Substitutions in a minibinder against an archaeal DUF2119 protein

The target is an archaeal DUF2119 domain-containing protein, or possibly one domain of it: MILFLKVHGDSGMKLYRLVASEEGPKRLFVGGLHGDEGKYTAPILERLAKEKLNAGEATIVPSLVENGEYIGVLTEAYYRSKAGMDLLQLIHDYKPSHYFELHAYGEHSYAKLTDSERVNKIGVPNFVDFCDGVLIGSIAPILRRKFAVHDFCITIEVPKWQIKKIKEKVHAILMIWLMQTNRDGIMREFRLRYPAQTKLAETLFYQYYHNLLNPF

The starting design is a 64-residue minibinder: MSPRLLRLLEEFREFMRGKGYTIDPDDSADMEWHEVNLLKFLKANGYEGDELDMIRAFPAFAAQ

The two are predicted to dock like this:
């Protein structure tokens, strides 16, 4: 089922709703959170929206903004911007227990995003390269605090300069998130397919949250 | 923009350049990196304005 949602009287954001008859989680997938990232995340998420959902719900927003300001998600400033307020409204309206955030990054940023000292330099964990520059990590702590302890919240960063090379690998990861119905199922598939990468990502998460939250 | 904020933004630019960092305005992750460092720099220098205004005041984030 495809819906267009007008949030603030503009042309609106494109939103897809998948609803299965079998009980399952409420999922929210959001891409294009700032800047021009939607150029890269929208085709990926529009492809995902064509898949059949076996259980629960999925709300898929391929691009939250078309061409927005480059305001990063790690500071309070984002959540006071129009894009950030629209994101918080989506979360409030759909009440997802599973939240999936898609970003796109440039080649220049790979080293910064994967730097093991990132937590010491900017106060958040580094991302882990799961395959060919497809990076996985936790969402911004500011946003994570708005979810329940049991909720599942994860970020994927896709490499802008080689989308065509990695699009099938990204789709495979997104299918894990779309098809699995809980944290245990998702993490079991991650450990099976990406054992070293998942162990590292879990370790970084536990260290950051002092074992007060389970990944992710 | 206040003269103090303008001076601090120029000092921040010099500080980041001295570390060898450049800004790629087409890369949200790089912009995000510099935003966090900008806010830390301003706070370390005693400036306590609104964060959104601080980020929008730095020309490298908005125009470069």

The binder's second helix lies between a target loop, E69 to T75, and a mostly helical region bearing target K112, R118, K121 and I122. The loop offers hydrophobic side chains and exposed backbone, while the helical region mixes positive charge with nonpolar surface. The binder's third helix reaches target A77 and R80. All structures and binding effects described here are computed, and none has been measured.

The first candidate makes Y21R and K40R in the starting design. Binder Y21, in a loop, only grazes target K112 and K121, while K40, on the second helix, hydrogen-bonds to the backbone of target K121. The pair comes out ahead in the prediction and becomes the current lead. R40 keeps the backbone bond, R21 finds no lasting partner, and binder D27 shifts from target G106 toward H108 and K112. Arginine may suit the backbone bond better, but neither substitution is tested alone.

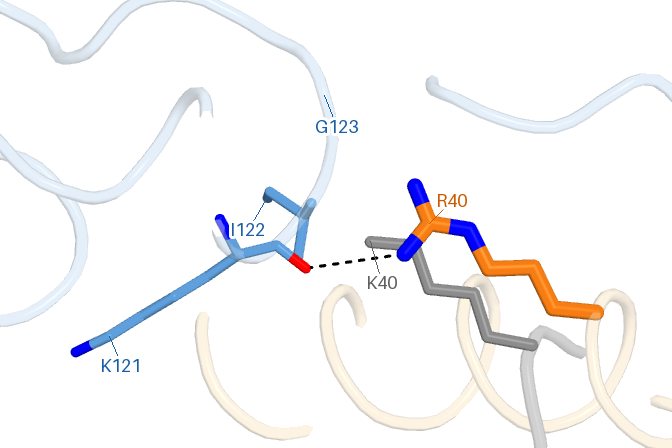
K40R beside target K121, I122 and G123, with the old side chain gray, the new one orange and target residues blue. These views use one predicted model apiece and draw its polar contacts as dashes; the text counts only contacts that most of the models share.

The next candidate combines D24S, L39F and L52P. Binder D24, in a strand, brushes target H108, L39 rests on target T75, and L52, on the third helix, sits against target A77, R80 and S81. It ranks far lower and is dropped. The binder cannot be placed reliably, so there are no new contacts to read. Proline, which lacks a backbone amide hydrogen, may disrupt the third helix.

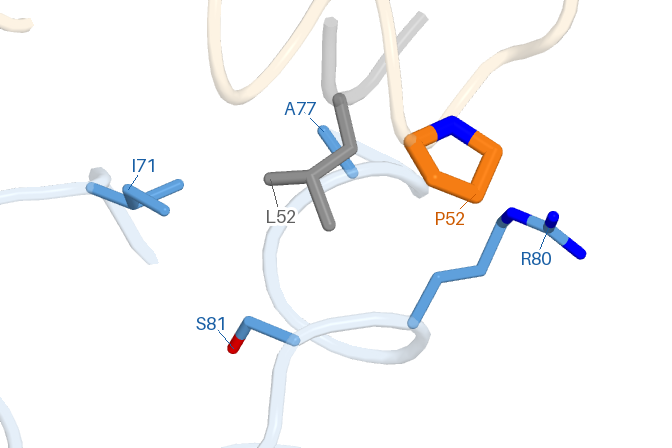
L52P, overlaid on the earlier pose, with target I71, A77, R80 and S81.

D27G and D50G change two binder loop aspartates. D27 touches target H108, hydrogen-bonds to S109 and forms a salt bridge with K112, while D50 pairs with target R80. Together they are expected to hurt badly, and the current lead stands. No dependable binding mode emerges, plausibly because glycine removes both charge pairings and loosens the loops.

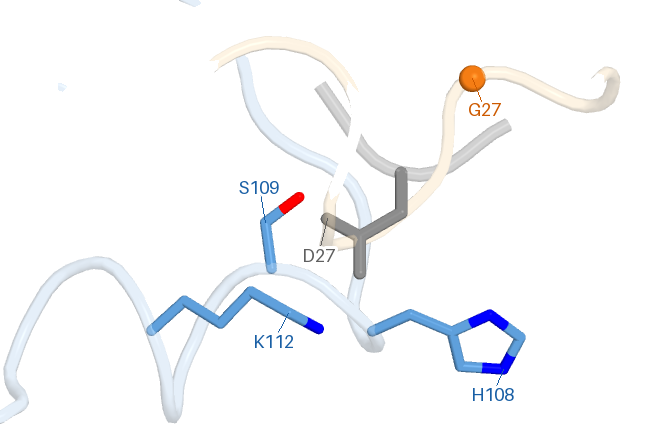
D27G, overlaid on the earlier pose, with target H108, S109 and K112.

E32M, N37L and R40S all fall on the second helix. Binder E32 lies against target L74 and bridges to R118, N37 skims target K121 and I122, and R40 bonds to the target's K121 backbone. The set is predicted to be strongly deleterious and is discarded. Its placement is uncertain, but methionine cannot form the salt bridge, and serine is probably too short to replace arginine.

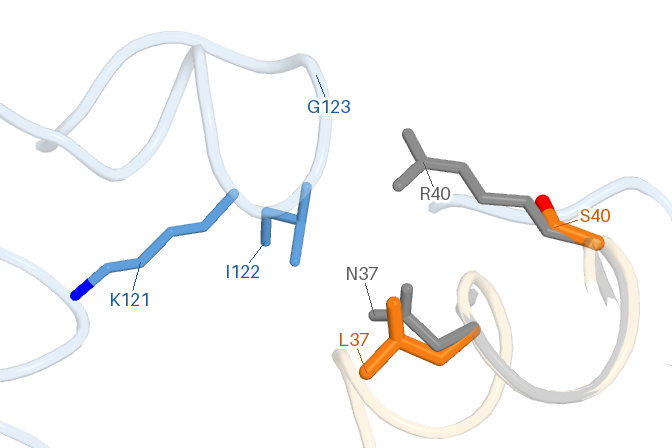
R40S and N37L, overlaid on the earlier pose, with target K121, I122 and G123.

R40I changes only the residue that bonds to the backbone of target K121. This candidate comes out far behind in the prediction, so R40 stays. The complex loses its defined arrangement. Lysine and arginine both carry a hydrogen-bond donor on a long, flexible arm, and isoleucine's lack of one is the likely problem.

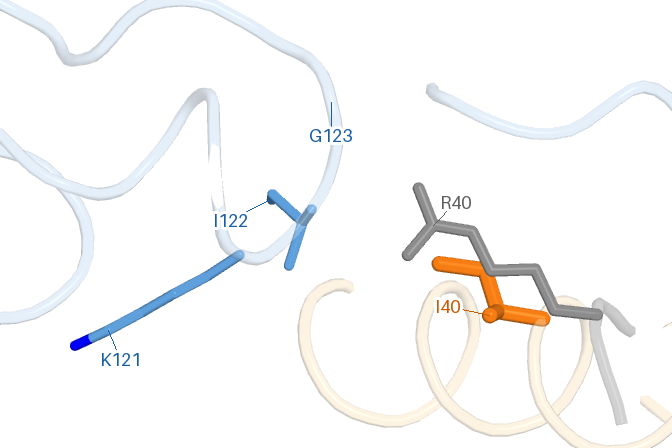
R40I with target K121, I122 and G123.

L52I swaps the leucine against target A77, R80 and S81 for its isomer. It ranks much lower than the current lead and is not kept. With no trustworthy complex to inspect, the cause is unclear. Isoleucine branches closer to the backbone, which suggests that shape matters here beyond hydrophobicity.

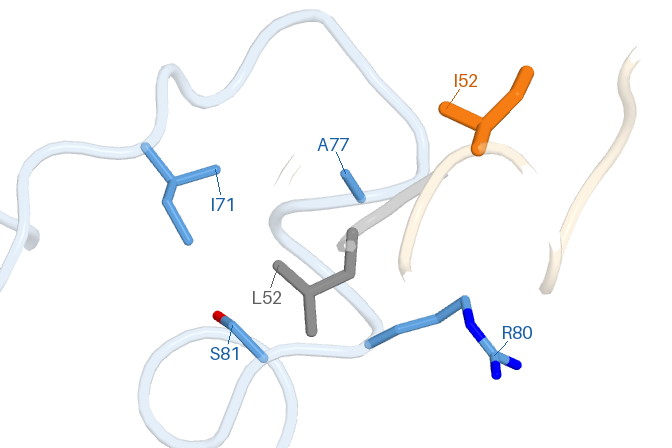
L52I, overlaid on the earlier pose, with target I71, A77, R80 and S81.

A29W sits early in the second helix, where alanine nestles among target S109, K112 and L113 and its backbone hydrogen-bonds to S109. The substitution is expected to hurt greatly, and alanine remains. The model cannot settle on a placement, probably because the large indole ring does not fit where a methyl group did.

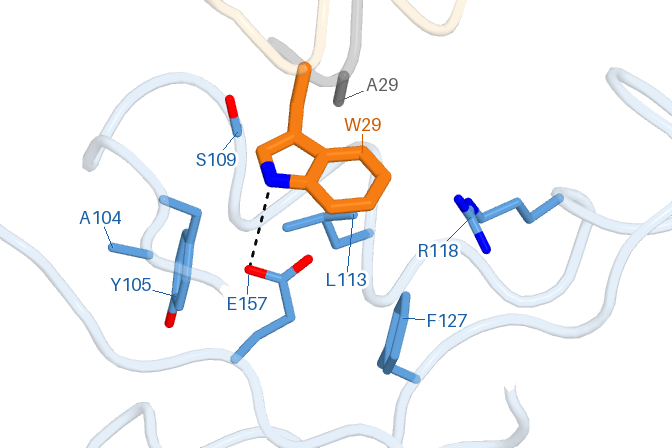
A29W with target A104, Y105, S109, L113, R118, F127 and E157.

Another candidate pairs V36E with R40P. Binder V36 touches target I122, a helical turn from R40 and its bond to target K121. The pair ranks far lower and is set aside. Its geometry is unresolved, though either change could be costly: glutamate brings charge to a hydrophobic contact, and proline removes the donor while straining the helix.

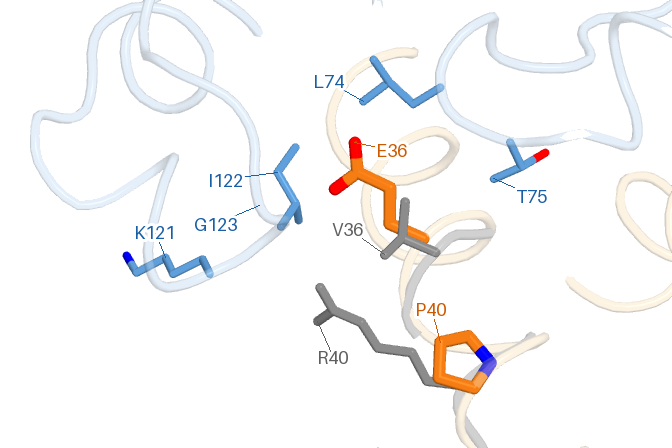
R40P and V36E, overlaid on the earlier pose, with target L74, T75, K121, I122 and G123.

S28T, E35Y and L52K come next. Binder S28 meets target Y70 and S109, E35 lies on target I71 and hydrogen-bonds to the G72 backbone, and L52 covers target A77, R80 and S81. The combination is predicted to be highly deleterious, leaving the current lead unchanged. No clear interface is modelled. Tyrosine may forfeit the backbone bond, and lysine may be repelled by target R80.

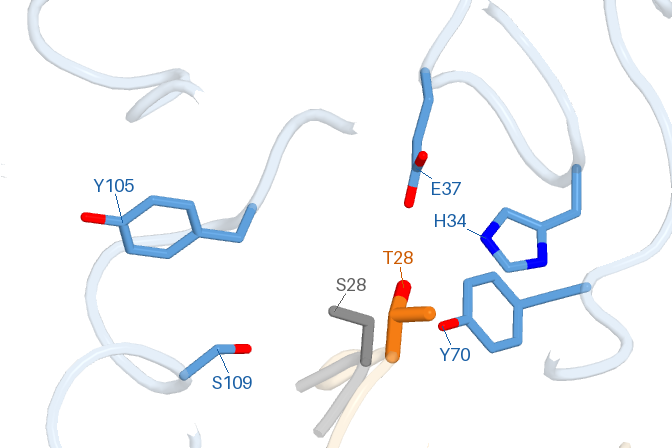
S28T, overlaid on the earlier pose, with target H34, E37, Y70, Y105 and S109.

E35T, L52H and I55M revisit two of those positions. Binder E35 engages target I71 and G72, while L52 and I55 share target A77. This candidate falls well behind in the prediction and is dropped. Its docking is uncertain. Threonine may not reach the target backbone, and the other two substitutions may upset the fit of the third helix.

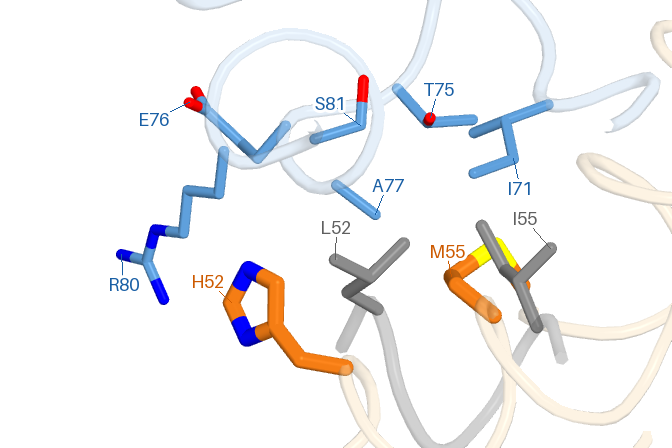
L52H and I55M with target I71, T75, E76, A77, R80 and S81.

P59V replaces a third-helix proline that has no persistent contact with the target. It ranks far higher and becomes the current lead. V59 now presses against target Y70. Binder S28 moves from target Y70 and S109 to target H34, binder D26 and D27 regain hydrogen bonds to target K160 and G106, and D27 gives up its bridge to target K112. The predicted gain belongs to this one substitution and probably reflects the added hydrophobic contact, perhaps with a more regular helix.

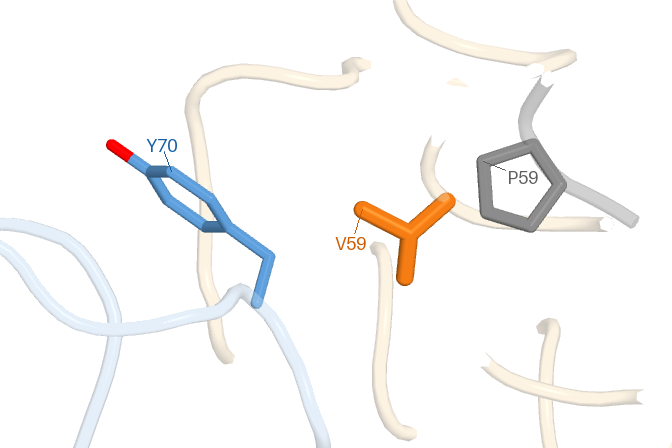
P59V with target Y70.

D27T, H34S and L52F are then made together. Binder D27 hydrogen-bonds to target G106 and S109, binder H34 lightly touches target K112, and L52 contacts target A77 and R80. The trio is expected to hurt severely and is not retained. No reliable complex results. Threonine may lose aspartate's hydrogen bonds, and phenylalanine may be too bulky for leucine's place.

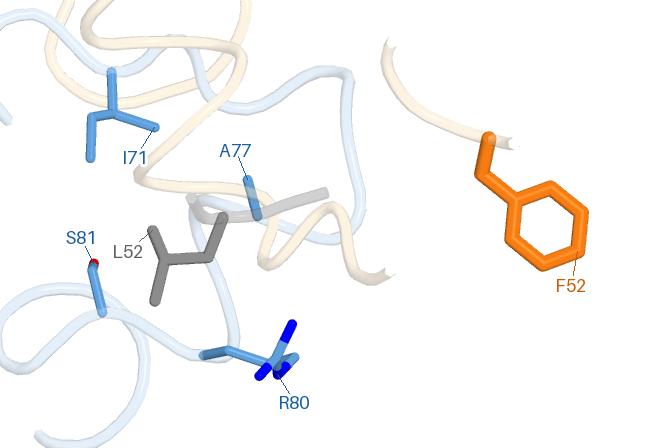
L52F, overlaid on the earlier pose, with target I71, A77, R80 and S81.

The following candidate carries H34F, R40K and L52A. Binder H34 is at the fringe of target K112, R40 meets target K121 and I122, and L52 rests on target A77 and R80. It ranks much lower, so the current lead holds. Its position on the target is ill defined. Because lysine makes the backbone bond in the starting design, lost packing at 52 is a likelier cause than R40K, though nothing is isolated.

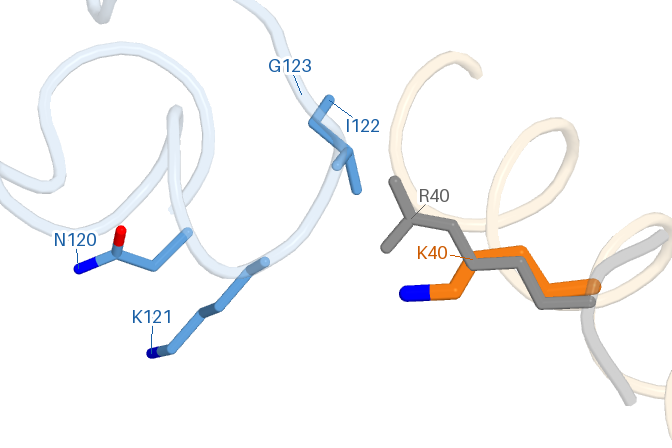
R40K, overlaid on the earlier pose, with target N120, K121, I122 and G123.

R21Y restores the starting tyrosine, alongside W33F and I55V. Binder R21 sits near the like-charged target K121, W33 on the second helix touches target K112 and I122, and I55 touches target I71 and A77. The set is predicted to be beneficial and is carried forward. Y21 lies against target K112 and hydrogen-bonds to K121, while the smaller F33 and V55 keep the same partners. Relief of charge repulsion may contribute, but the credit cannot be divided.

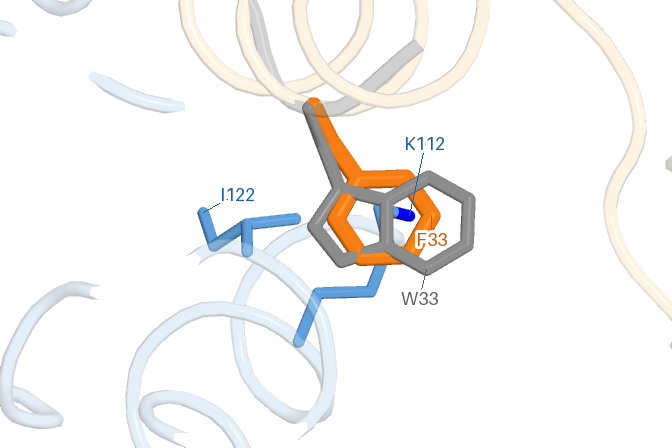
W33F with target K112 and I122.

D30H and E35R replace two acids on the second helix. Binder D30 forms a salt bridge with target K112 and bonds through its backbone to S109, and E35 holds target I71 and G72. The candidate comes out far behind in the prediction and is dropped. It has no convincing placement. Histidine probably loses the bridge, and arginine cannot stand in for glutamate as a hydrogen-bond acceptor.

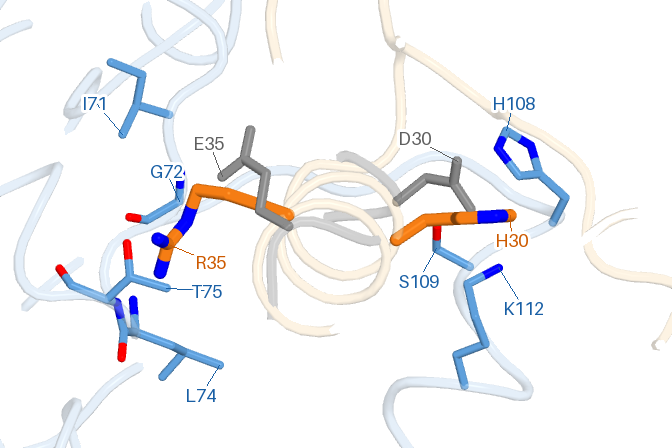
E35R and D30H, overlaid on the earlier pose, with target I71, G72, L74, T75, H108, S109 and K112.

The best design overall carries W33F, K40R, I55V and P59V, has a confidently modelled interface and ranks far higher than the start: MSPRLLRLLEEFREFMRGKGYTIDPDDSADMEFHEVNLLRFLKANGYEGDELDMVRAFVAFAAQ

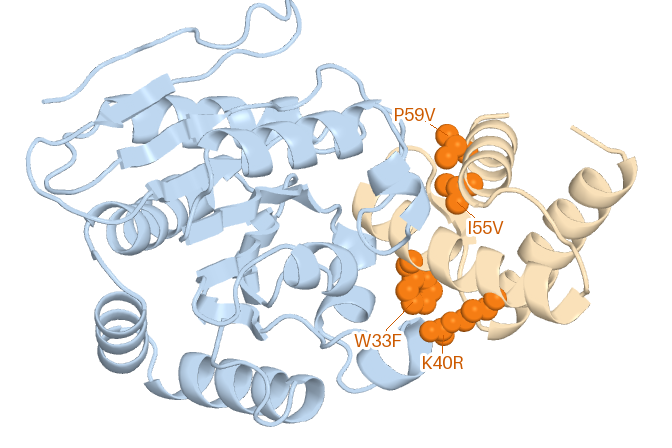
The whole final complex, with the target pale blue, the binder pale orange and side chains that differ from the start as orange spheres.

Against this target, the predictions favor a binder with acidic side chains at 30, 32 and 50, facing target K112, R118 and R80, and at 27 and 35, where they bond to target backbone. These acids are changed only in combinations, so their individual worth is uncertain. Single substitutions give firmer support to a small residue at 29, a long hydrogen-bond donor such as arginine at 40, leucine at 52, and valine at 59 against target Y70. Aromatics at 21 and 33 and aliphatic residues at 36, 39 and 55 add to the modelled packing. The predictions argue against bulk at 29, short or nonpolar residues at 40, proline in the contacting helices, stripping the interface acids, and even a conservative replacement of binder L52.